# Reshaping a minibinder against a DUF3168 domain-containing protein

The surface this binder covers on its target, a DUF3168 domain-containing protein, centres on a largely nonpolar helix face. Beside it lie a loop leading into a strand and the acidic end of another helix.

Target sequence: MNIDTIPAALLTVGVPVSHYTASKQPDKYIVWAEDGQADSLWSDGRMQEQVVQGTIDYFTKTENDPKVAVIPNALIDADISFRLNSVQFEDETKYIHYEWIFEVV

Starting binder, a helical protein of 74 residues: SNYLEKLSDEEFAQKIITAILAYVKNGDNAGMIDIMQNGKPDRIARMVKRAIELVEDSDARRLLTLLYKGLERQ

The predicted pose of the binder on its target:
Amino acid sequence: MNIDTIPAALLTVGVPVSHYTASKQPDKYIVWAEDGQADSLWSDGRMQEQVVQGTIDYFTKTENDPKVAVIPNALIDADISFRLNSVQFEDETKYIHYEWIFEVV
Amino acid sequence: SNYLEKLSDEEFAQKIITAILAYVKNGDNAGMIDIMQNGKPDRIARMVKRAIELVEDSDARRLLTLLYKGLERQ
């Protein structure tokens, strides 16, 4: 249930959003995915909190794209923990690729 | 865009319901993106709140509720 916070936040950004894979690659789009348990809180030999980690990947053909700031602000507004993991130019596709790692409880 | 400004509050809220159902049912976010790109932020937040009251689908209501929490902080 807490994982649904991710698509809810990303829908406010105003670019196409896909889960796991994008079937179409427009000039700007977001792909997100959970990728496993990041950390767990344990008490009395039982998991008390499950932290889910994942990625948010933004692909854009625009240099100095204003959406680059909009995405982390949407995560902040939704109380989603994240960090910028990488920024790369993908030479084969010509996208600028931003990746954040998120954590939700 | 200008077309959202011409809608009544009930028409706008219904457009949000239609858009979020397309996302929930088919993964189609085109309607939500159009609303977010063309609507004024204040009105979008108010109309999402209205849509939460009207929508019958529980998954759509849950997503709109999460979306509203983010919108009211903007």

All structures and binding effects here are predictions from modelled interfaces, not measurements. Each mutant is made from, and compared with, the best design so far, called the template. Target residues are labelled as such; all others belong to the binder.

## p.Ile33Leu

Is the p.Ile33Leu mutant predicted to bind less well than the starting template?

Result: No, far better. On binder helix 2, Ile33 rests against target Val15 and Pro16. Leucine keeps both contacts and also reaches target Gly14. Since the two side chains are the same size, shape probably accounts for the better fit to this loop. Leu33 joins the template.

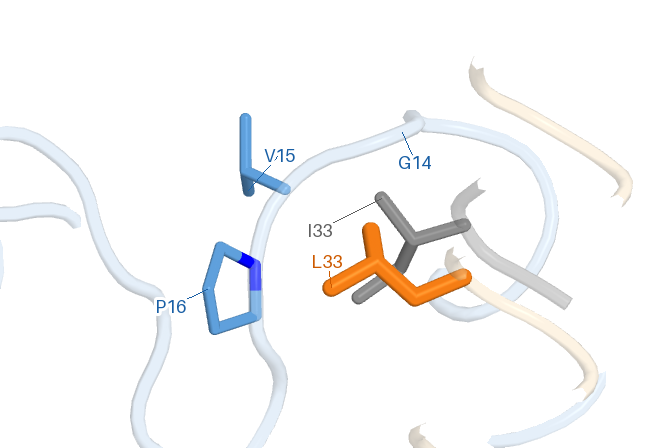
Close-up of p.Ile33Leu, with the old side chain gray, the new one orange, and target Gly14, Val15 and Pro16 blue. Dashes in these pictures mark polar contacts in a single prediction; the text counts only contacts that most of the models share.

## p.Gln37Phe + p.Arg62Glu

Is this mutant expected to bind more tightly than the template?

Result: No; predicted binding is far weaker. In the template, Gln37 on helix 2 hydrogen-bonds to the backbone of target Gly14. Arg62 on helix 4 bonds to the target Met1 backbone and forms a salt bridge with target Asp4. The mutant cannot be placed reliably. Phenylalanine lacks a hydrogen-bonding side chain and glutamate may repel the aspartate, so either could be responsible.

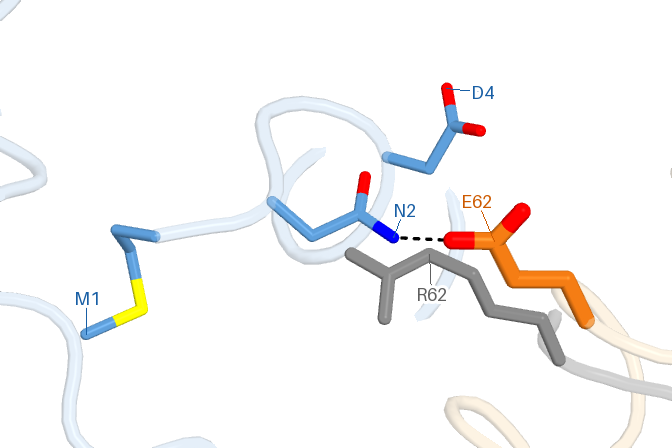
The p.Arg62Glu change beside target Met1, Asn2 and Asp4.

## p.Lys69Arg + p.Gln74Trp

What is the predicted effect of this pair on binding?

Result: Negative. Lys69 on helix 4 forms a salt bridge with target Asp79, whereas arginine, despite its like charge, only grazes target Asp77. At the binder's tail, glutamine and tryptophan both just brush target Thr12 and Asp77. The lost bridge is a plausible cause, though it is not tested alone.

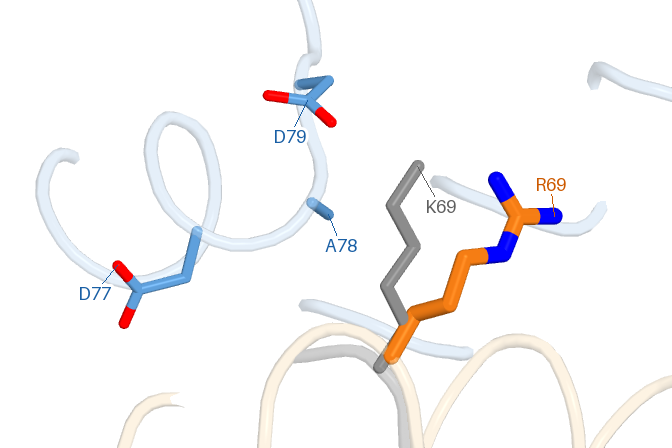
The p.Lys69Arg change beside target Asp77, Ala78 and Asp79.

## p.Met36Val + p.Gly70His

Is this mutant predicted to bind less well than the template?

Result: Yes, far less well. Valine preserves the contact of Met36, on helix 2, with target Thr12. On helix 4, Gly70 hardly meets the target, while histidine presses against target Ala9, Thr12 and Ala74 and hydrogen-bonds to the threonine. Binder Leu67 loses that same threonine, suggesting that histidine disturbs existing packing, although valine may contribute.

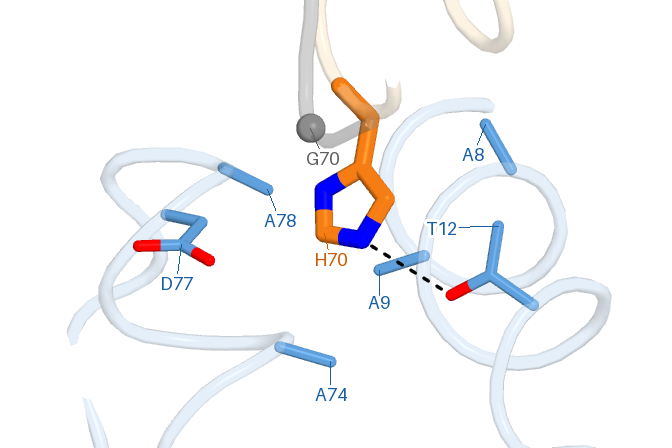
The p.Gly70His change among target Ala9, Thr12, Ala74 and their neighbours.

## p.Arg62Tyr + p.Arg73Asn

Does the modelled mutant bind the target more tightly than the template?

Result: No, predicted binding is essentially unchanged. Both helix 4 positions keep their hydrogen bonds to the backbone, Tyr62 at target Met1 and Asn73 at target Asp77. The salt bridges to target Asp4 and Asp79 disappear, so they seem dispensable here, perhaps helped by tyrosine lying against target Asp4. The template keeps its arginines.

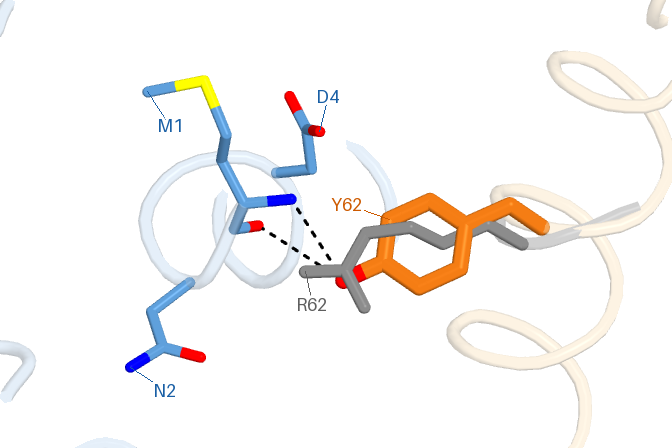
The p.Arg62Tyr change beside target Met1, Asn2 and Asp4.

## p.Leu33Ser + p.Gly70His

What is the computed effect of these changes on binding?

Result: Strongly negative. Small, polar serine only skims the target loop that leucine covers. His70 adds contacts with target Ala8, Ala9 and Ala78, including a backbone hydrogen bond, but binder Tyr23, Leu66 and Leu67 lose target Leu11, Thr5 and Thr12, respectively. Both changes may do harm.

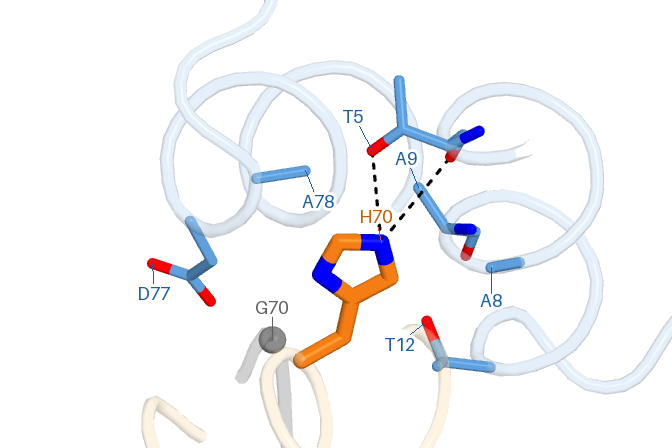
The p.Gly70His change among target Ala8, Ala9, Ala78 and their neighbours.

## p.Tyr23Leu

Is p.Tyr23Leu expected to bind less well than the template?

Result: Yes, much less well. Tyr23 on helix 1 lies against target Pro7 and Leu11. Leucine may lack the reach and flat surface of the aromatic ring, but the mutant's placement is too uncertain to show this.

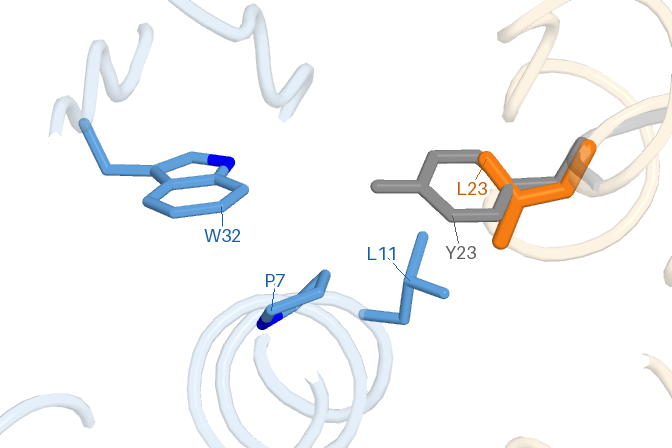
The p.Tyr23Leu mutant laid onto the template's pose, with target Pro7, Leu11 and Trp32.

## p.Gln37Lys + p.Gln74Ile

Is tighter binding predicted for this mutant than for the template?

Result: No; it is far weaker. Lys37 gives up glutamine's packing and backbone hydrogen bond at target Gly14, and a new contact between binder Leu66 and target Ala8 does not compensate. Position 74 stays peripheral, making position 37 the likelier, though unproven, cause.

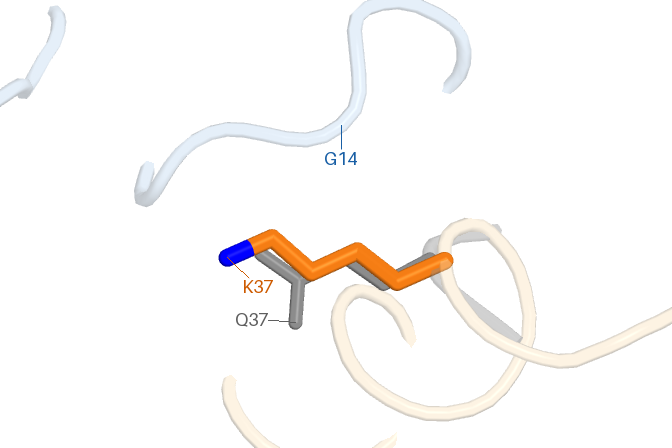
The p.Gln37Lys change beside target Gly14.

## p.Gly70His

What is the predicted effect of p.Gly70His alone?

Result: Strongly negative. Where glycine just grazes target Asp77, histidine contacts target Ala9, Thr12, Ala74 and Asp77 and hydrogen-bonds to the threonine. Yet binder Leu66 loses target Thr5, and Leu67 loses target Thr12. The rigid, polar ring apparently costs its neighbours more than it adds, which could suffice to explain both earlier histidine mutants.

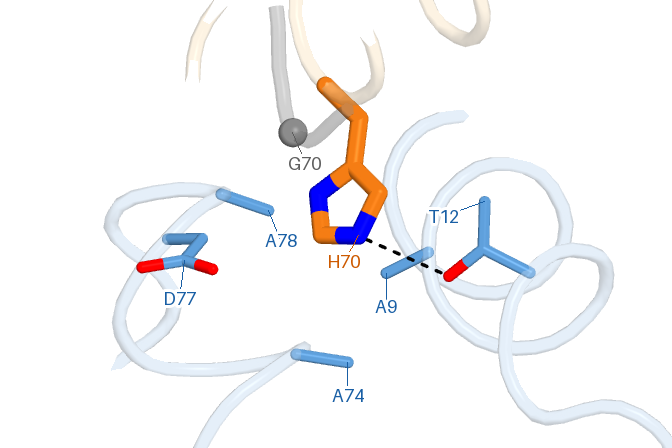
The p.Gly70His change among target Ala9, Thr12, Ala74, Asp77 and Ala78.

## p.Asn29Ile

Is p.Asn29Ile predicted to bind less well than the template?

Result: Yes, far less well. Asn29 on helix 2 touches target Leu11 and hydrogen-bonds to the backbone of target Val17, in the strand. No dependable arrangement emerges for the mutant, but isoleucine's side chain cannot make that bond, a likely reason for the drop.

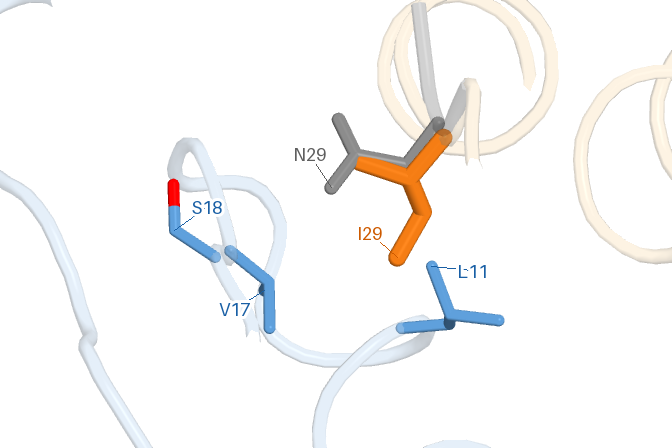
The p.Asn29Ile mutant laid onto the template's pose, with target Leu11, Val17 and Ser18.

## p.Leu33Tyr + p.Arg62Trp

Is this mutant expected to hold the target more tightly than the template does?

Result: No; computed binding is much weaker. Tyrosine may be too bulky for leucine's place against target Gly14 to Pro16, and tryptophan cannot replace arginine's salt bridge to target Asp4. With two changes and an unreliable modelled complex, the cause stays open.

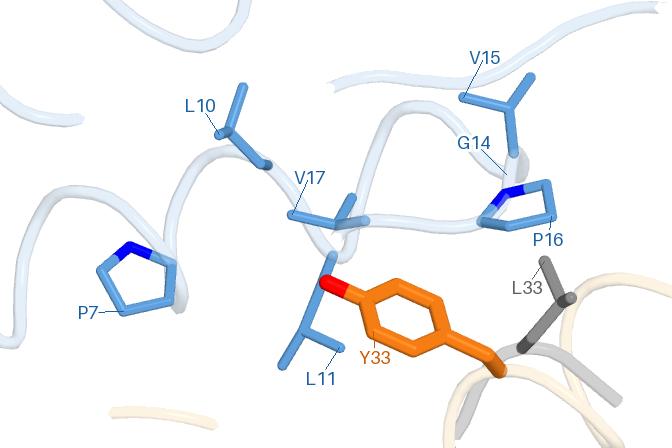
The p.Leu33Tyr change with target residues including Leu11, Gly14, Val15 and Pro16.

## p.Leu71Glu

Briefly, how does p.Leu71Glu affect predicted binding?

Result: Very negatively. Both side chains at this helix 4 position lean on target Thr12, so the contacts do not explain the loss. One possibility is the cost of partly burying a charge where leucine offers a nonpolar surface.

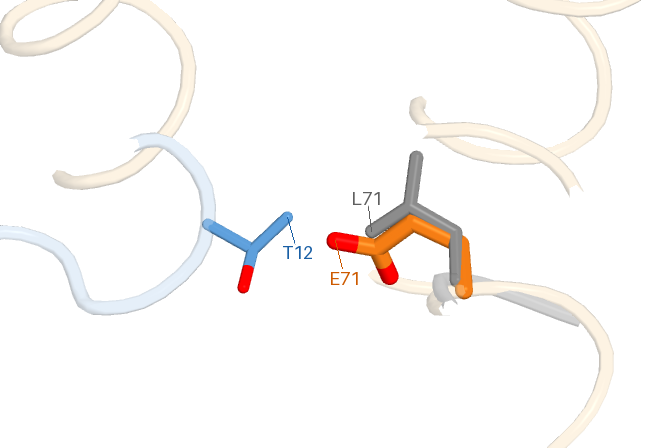
The p.Leu71Glu change beside target Thr12.

## p.Asn29Met

Does the modelled p.Asn29Met mutant bind less well than the template?

Result: Yes, by a wide margin. Methionine touches target Pro7, Leu11 and Val17 but forfeits the hydrogen bond to the strand. Binder Leu33 trades target Gly14 and Val15 for target Leu11 and Val17, while Met32 replaces Tyr23 against target Leu11. Nonpolar packing seems a poor substitute for a polar anchor here.

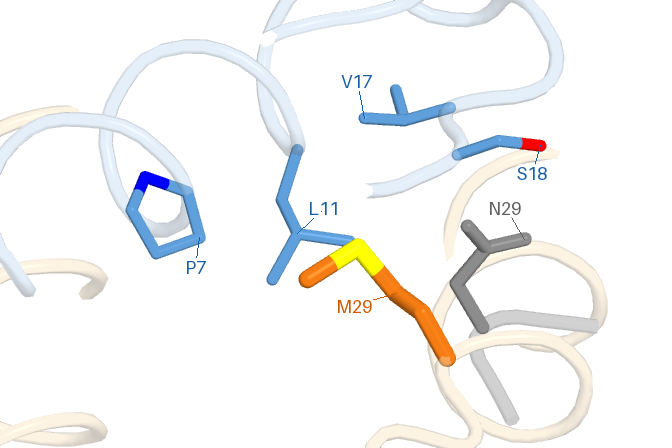
The p.Asn29Met change with target Pro7, Leu11, Val17 and Ser18.

## p.Tyr23Ile + p.Asn29Ile

Is this mutant predicted to bind more tightly than the template?

Result: No, far more weakly. The binder shifts: Ile23 meets target Asp4 instead of target Pro7 and Leu11, and Ile29 touches target Pro7 and Val17 without a hydrogen bond. Leu33 leaves the target loop. This agrees with the earlier single changes, suggesting that Tyr23 and Asn29 help position the binder.

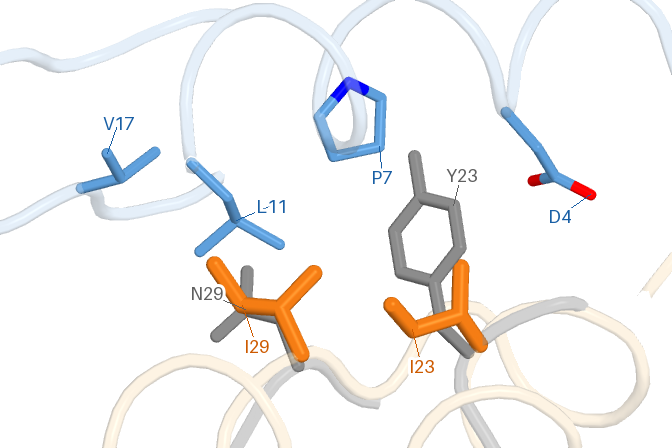
The p.Tyr23Ile + p.Asn29Ile changes, with the old binder laid onto the new pose beside target Asp4, Pro7, Leu11 and Val17.

## p.Arg62Phe

What is the computed effect of p.Arg62Phe on binding?

Result: Negative. Phenylalanine scarcely reaches target Met1 and Asp4, losing both the backbone hydrogen bond and the salt bridge. Tyrosine, tolerated alongside p.Arg73Asn, keeps the hydrogen bond, so some polar attachment here appears useful.

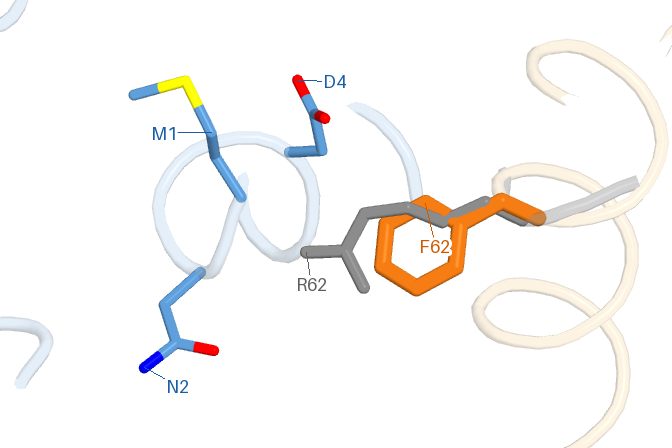
The p.Arg62Phe change beside target Met1, Asn2 and Asp4.

## p.Leu33Val + p.Gly70Ile

Is this mutant expected to bind less well than the template?

Result: No, it is predicted to bind better. Valine still covers target Gly14 to Pro16, and Ile70 reaches target Ala8, Ala9 and Ala78, whose methyl groups may suit it better than histidine. Binder Asn29 gains a hydrogen bond to the target Val15 backbone and Met32 meets target Leu11, while Gln37 loses some packing.

Leu66 and Leu67 lose the same contacts as with histidine, so those losses alone cannot explain that outcome. Neither change is tested separately, and both enter the template.

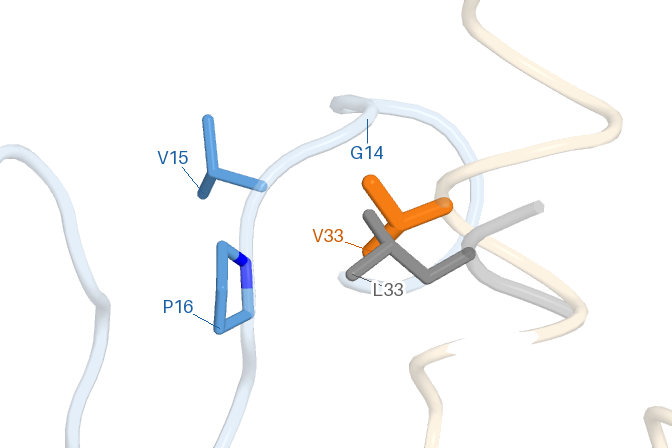
The p.Leu33Val change beside target Gly14, Val15 and Pro16.

## p.Val33Met + p.Arg73Leu

Is tighter binding computed for this mutant than for the template?

Result: No, it is about the same. Methionine covers the same target loop as valine, and Gln37 regains packing against target Gly14. Leu73 still touches target Asp77 but loses the hydrogen bond there and the salt bridge to target Asp79. The changes may each be mild or may cancel; neither is kept.

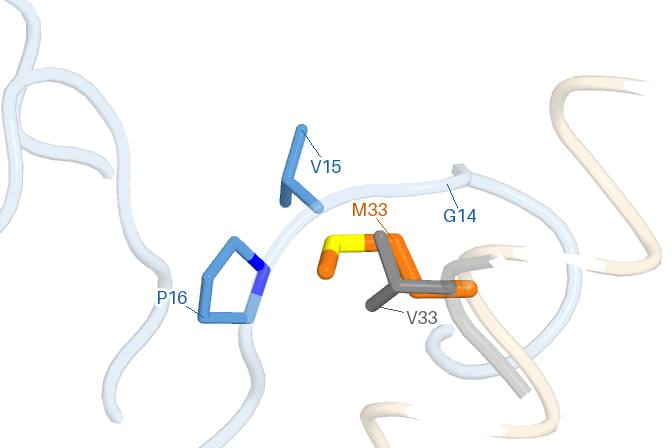
The p.Val33Met change beside target Gly14, Val15 and Pro16.

## p.Asn29Ser + p.Leu67Ile

What is the predicted effect of this pair on binding?

Result: Positive. Serine gives up asparagine's contacts with target Leu11, Val15 and Pro16 but preserves the hydrogen bond to the target Val17 backbone. On helix 4, Ile67 settles against target Ala8 and Leu11, which leucine only brushes. Binder Gln37 and Leu66 gain packing, while Leu63 loses target Leu11 and Gln74 its bond to target Thr12. A closer fit between the helices may explain the gain, but the credit cannot be divided. Both changes are kept.

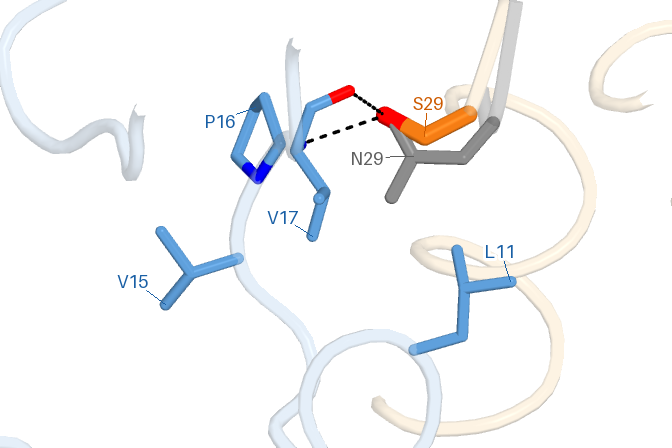
The p.Asn29Ser change with target Leu11, Val15, Pro16 and Val17.

## What this target wants from a binder

The best design carries p.Asn29Ser + p.Ile33Val + p.Leu67Ile + p.Gly70Ile. It is predicted to bind far better than the start, through a confidently modelled interface.

Final sequence: SNYLEKLSDEEFAQKIITAILAYVKNGDSAGMVDIMQNGKPDRIARMVKRAIELVEDSDARRLLTLIYKILERQ

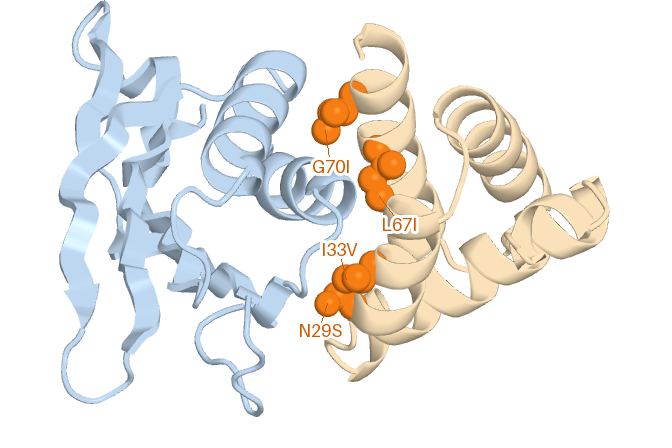
The final complex, with the target pale blue, the binder pale orange, and side chains that differ from the start as orange spheres.

The predictions favor nonpolar cover over the target helix from Pro7 to Thr12, supplied by binder Tyr23, Met32, Met36, Leu63, Leu66, Ile67, Ile70 and Leu71. They prefer tyrosine to leucine at 23 and an aliphatic group to histidine at 70. Against the target loop, position 33 suits a moderately sized hydrophobic residue: leucine far outperforms isoleucine, and valine and methionine serve in the combinations tried.

Around that patch, they favor hydrogen bonds to the target backbone, from serine or asparagine at 29 and probably glutamine at 37. Position 62 does best with a side chain capable of polar contact, while 73 appears more forgiving.

They argue against hydrophobic replacements at 29, phenylalanine at 62, histidine at 70 and glutamate at 71. Paired changes also cast doubt on serine or tyrosine at 33 and on replacing Lys69. Added contacts appear to help only when their chemistry matches the surface and the backbone anchors stay in place.